# Mutating a nanobody against a viral head-tail joining protein

The site on this viral head-tail joining protein posed a mixed chemical problem. Across its strands and loops, greasy valines and isoleucines lay among charged residues and exposed backbone. A binder had to cover the nonpolar patches while giving partners to the polar groups beside them.

Target sequence: MSIFTDAQRKTTEKIQQYGGALRVVRTSPVDEVTGTGGVDTIVGSGKAIQTEYSTRAIDGDKIKVGDKRLLVEASVVLQEDDKVQFAGKIWTVKRIEELNLDGNTRIFAKVQVRA

Starting nanobody (VHH): QVQLQESGGGLVQAGESLRLSCAASGGTLSTYTMGWFRQAPGKEREFVASINWSTGKIYAMDFVKGRFTISRDNSKNTLYLQMNSLKPEDTAVYYCAAVRSRNPKFEAKDYDYWGQGTQVTVSS

Every structure and binding outcome here came from computation, with no experimental measurement behind it. Residues are numbered sequentially along each chain, without an antibody numbering scheme.

In the starting model, the binder's CDR2 and adjoining framework ran along target residues Gly38 to Val43, while CDR3 reached target Ala21, Arg23, Ile42, Gln85 and Ile90. Each round mutated the binder and was compared with the best design so far, initially the starting nanobody.

## Round 1

Were the binder to take on Ile58 to Asn and Phe106 to Glu, the predicted result would be a large loss of binding. Ile58, in CDR2, had rested against target Val39, and Phe106, in CDR3, against target Arg23, Ile42 and Gln85. The variant could not be placed reliably. Both mutations traded nonpolar surface for polar groups, a plausible cost beside valine and isoleucine. Neither was kept.

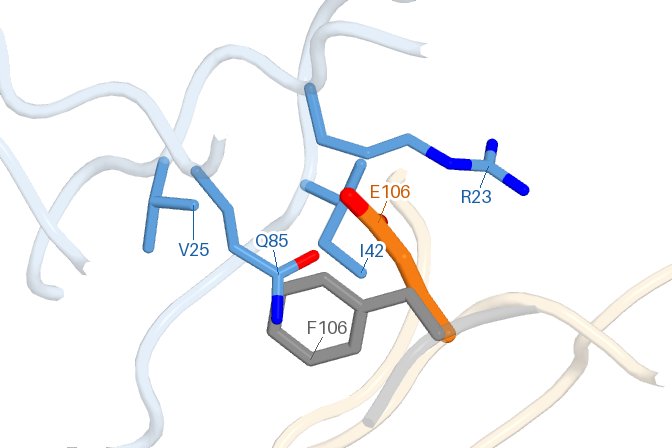
Phe106 to Glu is overlaid on the earlier pose near target Arg23, Val25, Ile42 and Gln85, with the old side chain gray, the new one orange and target residues blue. Each close-up shows one of several predicted models, with close polar atoms joined by dashes; some don't hold up in repeat predictions, and the text doesn't count them.

## Round 2

Lys105 to Arg with Glu107 to Gln, both in CDR3, was predicted to be strongly unfavorable for binding. Lys105 had only grazed target Gln85 and Gly88, whereas Glu107 had touched target Ala21 and formed a salt bridge with target Arg23. No trustworthy complex emerged, and the pair was dropped. Glutamine lacks the charge for that bridge, making it the likelier cause.

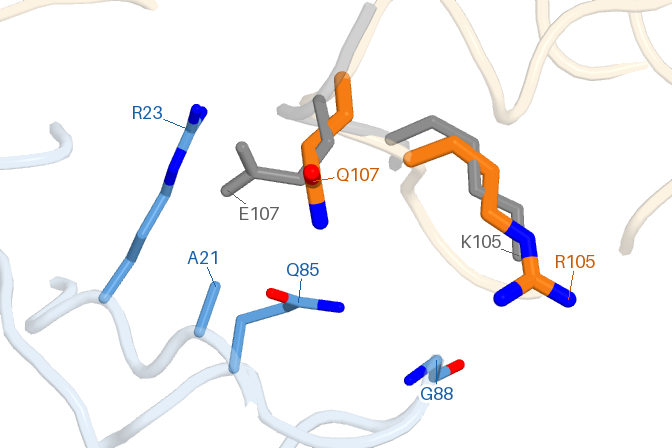
Glu107 to Gln and Lys105 to Arg are shown with target Ala21, Arg23, Gln85 and Gly88.

## Round 3

Due to Tyr59 to Asp and Phe106 to Tyr, the modelled interaction was severely undermined. Tyr59, in CDR2, had lain against target Val25 and Asp40. The new pose was uncertain, but aspartate could repel Asp40, and a hydroxyl at binder position 106 might crowd the ring's seat. Both were discarded.

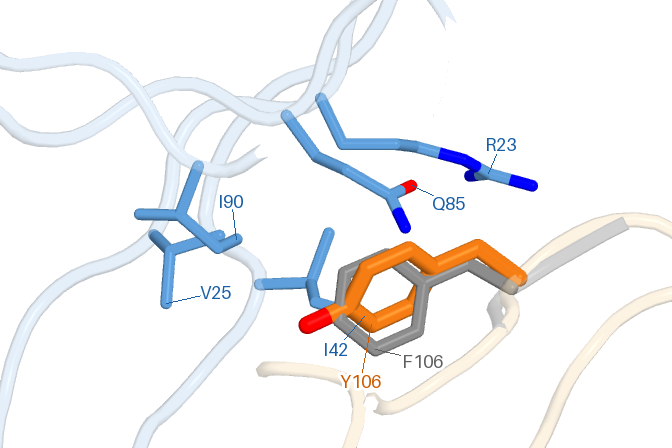
Phe106 to Tyr is overlaid on the earlier pose among target Arg23, Val25, Ile42, Gln85 and Ile90.

## Round 4

With Lys57 to Ser and Phe106 to Trp, the expected result was a steep loss of binding. Lys57, in CDR2, had formed a salt bridge with target Asp40 and a hydrogen bond to the target's Gly38 backbone. Serine is short and uncharged, and tryptophan may have been too bulky to replace Phe106. The variant lacked a dependable pose and was set aside.

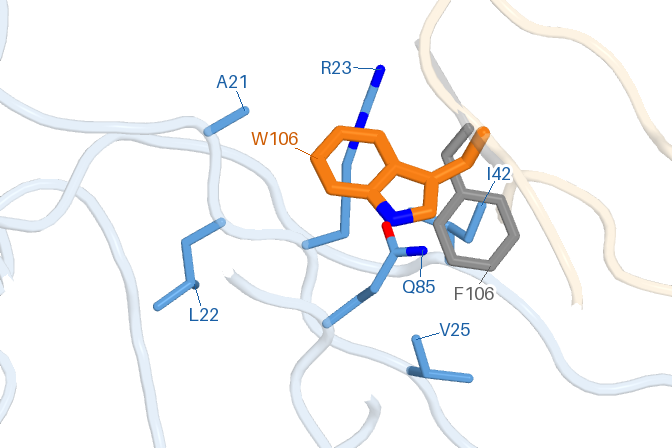
Phe106 to Trp is overlaid on the earlier pose beside target Ala21, Leu22, Arg23, Val25, Ile42 and Gln85.

## Round 5

Phe106 to Tyr with Glu107 to Ile was highly unfavorable for predicted binding. The original residues had both engaged target Arg23, by packing and by charge respectively. Isoleucine cannot pair with that charge, though the tyrosine could also have been responsible. No reliable arrangement was found, and the starting design stood.

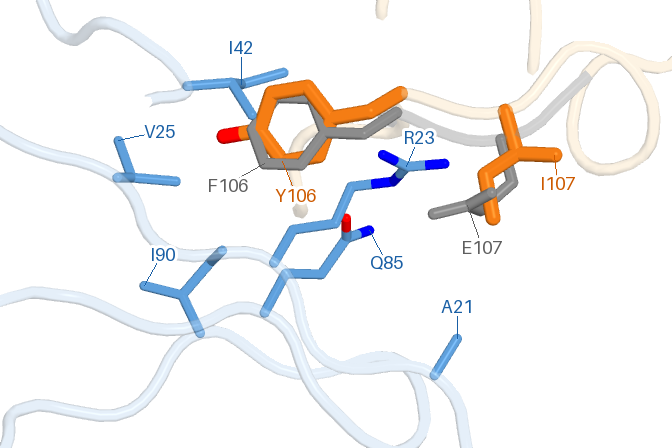
Phe106 to Tyr and Glu107 to Ile appear with target Ala21, Arg23, Val25, Ile42, Gln85 and Ile90.

## Round 6

After Asn103 to Ser and Lys105 to Ala in CDR3, the computed interaction was essentially undisturbed. Position 103 had no steady target contact either way, and alanine gave up only the lysine's faint touch on target Gln85 and Gly88. These side chains apparently carried little load. The pair was not adopted.

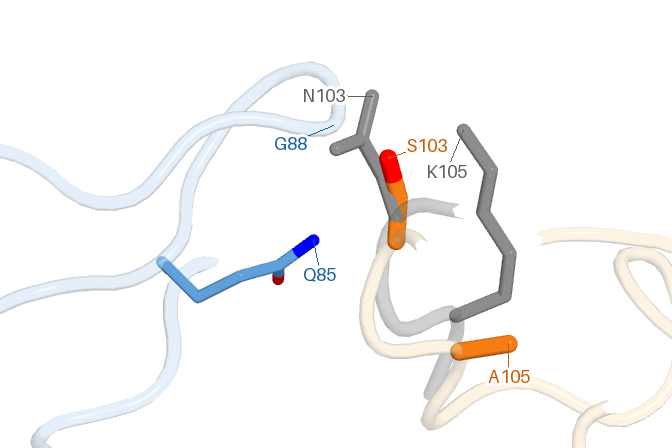
Lys105 to Ala and Asn103 to Ser are drawn with target Gln85 and Gly88.

## Round 7

Were the binder to take on Ile58 to Lys and Lys105 to Arg, the predicted result would be an improvement in binding. Lys58 preserved the packing on target Val39, probably through its hydrocarbon stem, and the backbone hydrogen bond with target Asp40. Arg105 merely brushed target Gly88, and binder Lys57 lost its packing on Asp40. These contacts did not explain the gain. Both mutations were carried forward, and the tolerance of Arg105 pointed further to Gln107 as the problem in round 2.

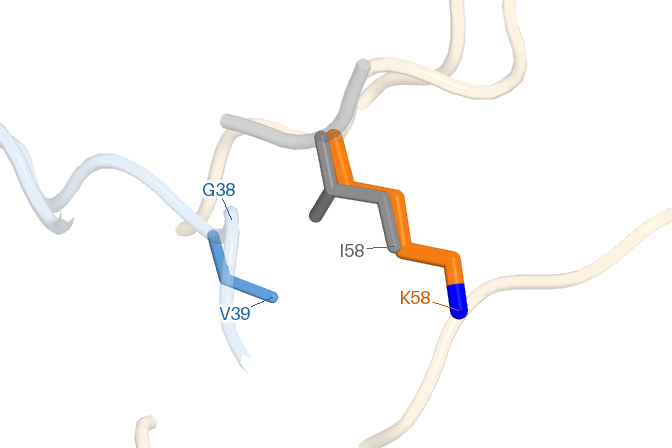
Ile58 to Lys is shown beside target Gly38 and Val39.

## Round 8

Lys58 to Arg with Tyr59 to Trp was about neutral for predicted binding. Arg58 kept the lysine's contacts and added a hydrogen bond to the target's Gly37 backbone, while Trp59 lay against target Asp40 as tyrosine had. A long basic residue and a larger ring seemed acceptable here, but the added bond brought no net benefit. Neither was kept.

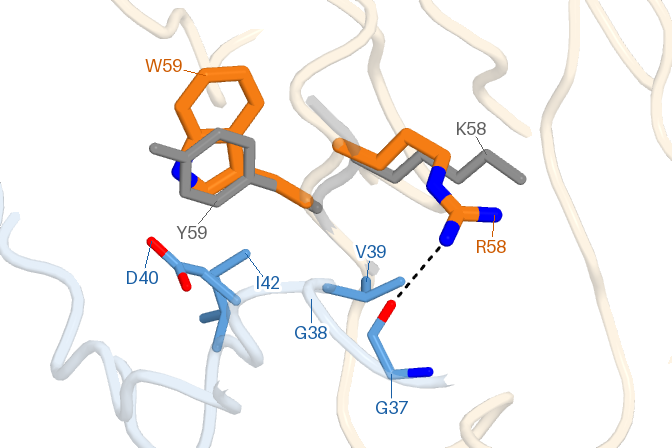
Lys58 to Arg and Tyr59 to Trp appear with target Gly37, Gly38, Val39, Asp40 and Ile42.

## Round 9

Due to Lys57 to Met and Tyr59 to Arg, the predicted interaction was sharply undermined. Lys57 had paired with the charge of target Asp40, and the Tyr59 ring had rested on the same residue. Methionine offered length without charge, and arginine apparently could not compensate from position 59. The complex became uncertain, and both were rejected.

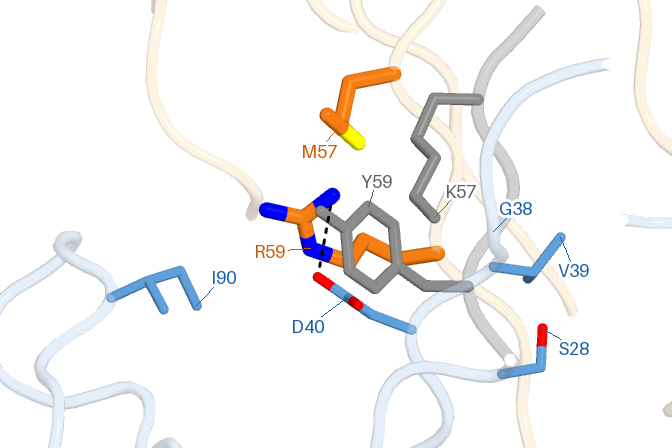
Tyr59 to Arg and Lys57 to Met are drawn with target Ser28, Gly38, Val39, Asp40 and Ile90.

## Round 10

With Asn103 to Thr and Lys109 to Tyr in CDR3, the modelled result was an improvement in binding. Thr103 skimmed target Gly88, as Asn103 had by then. Tyr109 just reached target Ala21, where lysine had made no steady contact, and binder Lys57 regained its packing on target Asp40. Slightly fuller coverage may have helped, though neither mutation could be credited alone. Both joined the best design so far.

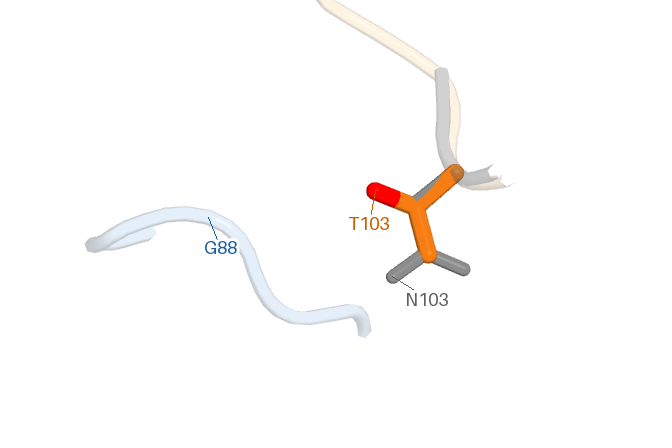
Asn103 to Thr is shown next to target Gly88.

## Round 11

The CDR3 combination of Ser101 to Gly, Arg102 to Lys and Pro104 to Val was predicted to be favorable for binding. Positions 101 and 102 stayed clear of the target. Val104 kept proline's backbone hydrogen bond to target Gln85 and packing on target Ile90, and added packing on Gln85 and a backbone hydrogen bond with target Gly88. Unlike proline, valine has a backbone NH to donate, a plausible but unisolated explanation.

Binder Lys57 again lost its packing on target Asp40, and binder Phe106 lost a backbone hydrogen bond to target Arg23. All three mutations were retained.

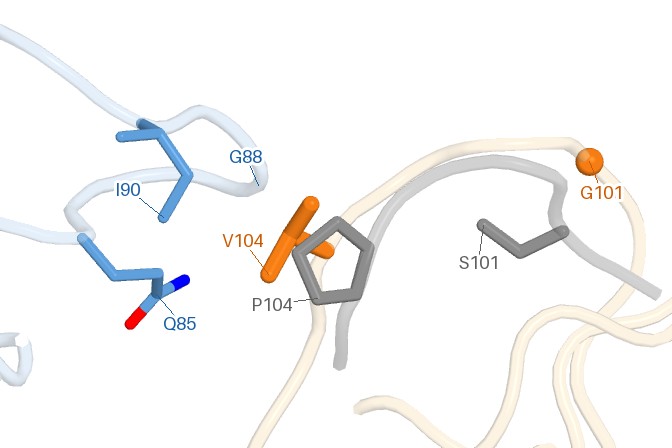
Pro104 to Val and Ser101 to Gly appear with target Gln85, Gly88 and Ile90.

## Round 12

Following Met34 to Val in CDR1 and Thr55 to Ser in CDR2, the computed interaction was largely undisturbed. Neither position held a steady target contact before or after, so the smaller side chains presumably cost the interface little. They were not adopted.

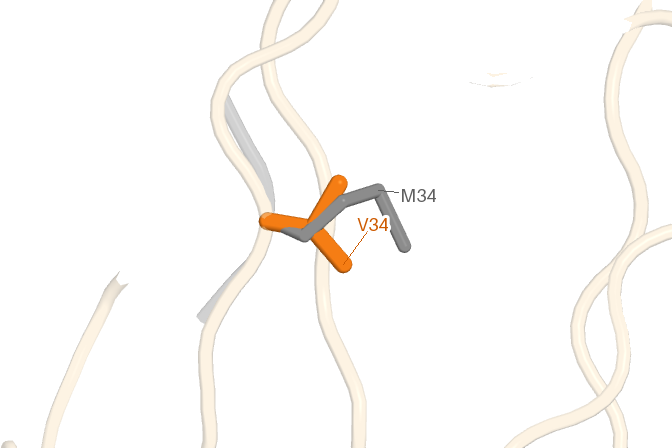
Met34 to Val is shown, with no target residue close enough to draw.

## Round 13

Were the binder to take on Tyr59 to Phe, Phe106 to Tyr and Glu107 to Tyr, the expected result would be a major loss of binding. Tyr59 had by then been covering target Val25, Asp40 and Ile90, while Phe106 and Glu107 still engaged target Arg23. No credible pose resulted, and all three were dropped. Losing the salt bridge was again a suspect, as was Tyr106, and the effect of removing the hydroxyl at position 59 remained unknown.

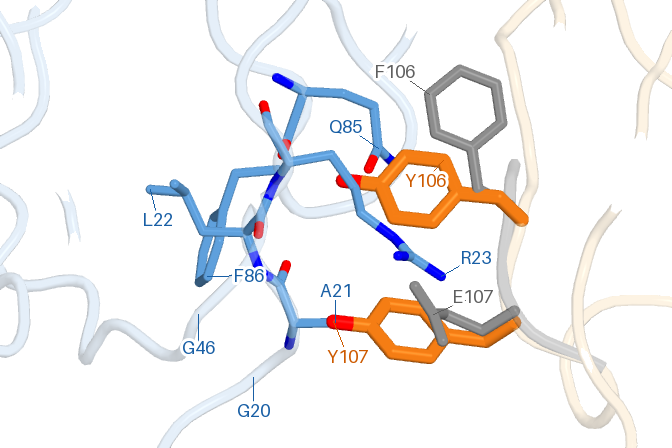
Phe106 to Tyr and Glu107 to Tyr are overlaid on the earlier pose near target Gly20, Ala21, Leu22, Arg23, Gly46, Gln85 and Phe86.

## Round 14

Thr31 to Ser with Met34 to Val was roughly neutral for modelled binding. Both CDR1 positions remained off the interface, which likely explained the indifference. The best design so far stood.

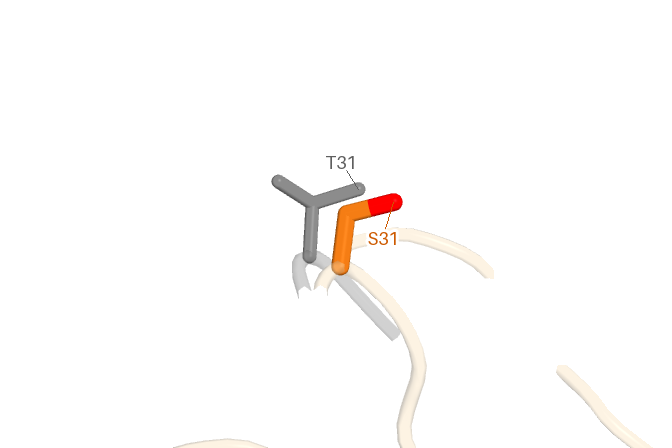
Thr31 to Ser is shown, with no target residue within drawing range.

## Round 15

With Thr31 to Ser and Thr55 to Ser, the predicted interaction was practically undisturbed. Each mutation removed a methyl group from a residue with no lasting target contact, and neither serine gained one. The pair was left out.

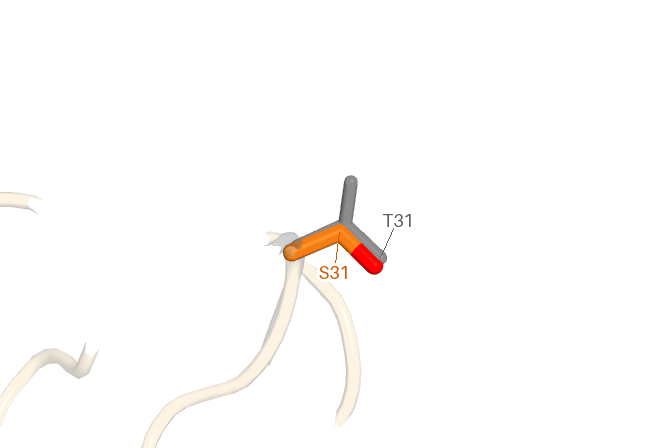
Thr31 to Ser appears with no target residue near enough to include.

## Round 16

Were the binder to take on Met34 to Val and, in CDR3, Arg100 to Thr, the computed result would be an improvement in binding. Neither position steadily touched the target before or after, so contacts offered no explanation. Val34 had appeared in two neutral pairs, hinting at Thr100 or the combination, perhaps acting through loop shape. Both were kept.

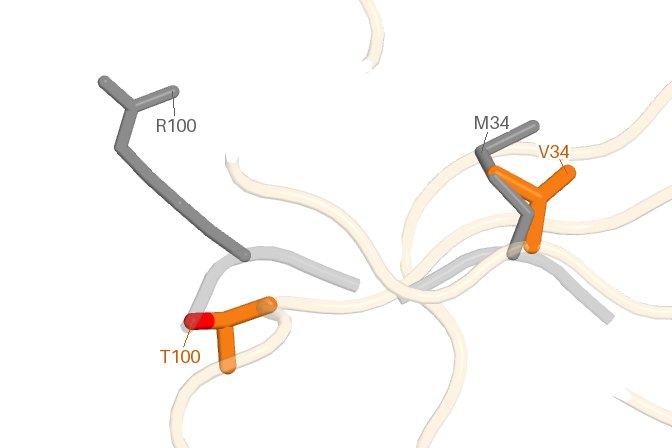
Met34 to Val and Arg100 to Thr are shown, with no target residue close enough to draw.

## What this target wants

The best design overall came from round 16, with a confidently modelled interface and far better predicted binding than the start. It carried Val34, Lys58, Thr100, Gly101, Lys102, Thr103, Val104, Arg105 and Tyr109.

Final sequence: QVQLQESGGGLVQAGESLRLSCAASGGTLSTYTVGWFRQAPGKEREFVASINWSTGKKYAMDFVKGRFTISRDNSKNTLYLQMNSLKPEDTAVYYCAAVTGKTVRFEAYDYDYWGQGTQVTVSS

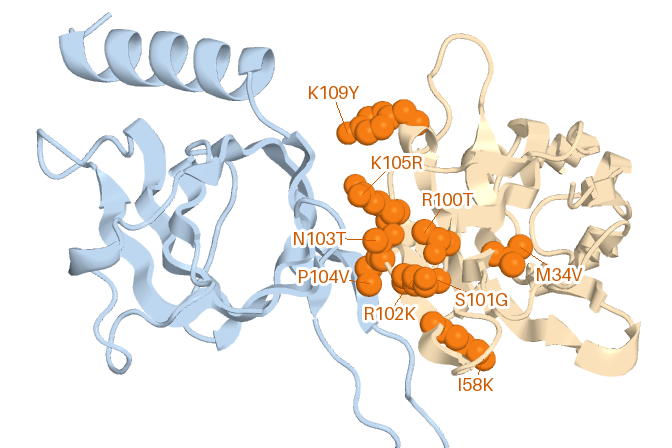
The final complex shows the target in pale blue, the binder in pale orange and side chains that differ from the start as orange spheres.

The predictions favored keeping the binder's backbone at Lys58, Ala60 and Asp62 hydrogen-bonded to target Asp40 and Ile42, with binder Phe47 and Met61 covering that isoleucine. They favored complementary charges, with binder Lys57 against target Asp40 and binder Glu107 against target Arg23.

For packing, they favored a long side chain at binder position 58 over target Val39, an aromatic ring at 59, and phenylalanine at 106 against target Arg23, Ile42 and Gln85. At binder position 104, valine suited target Gln85 and Ile90 while its backbone bonded with target Gly88. The neighboring positions 103 and 105 were more permissive.

The changes to avoid were neutralizing binder position 57 or 107, putting a charge at 59, and replacing Phe106, even with another aromatic. Every variant containing one of these was predicted to bind far worse, although none was tested alone.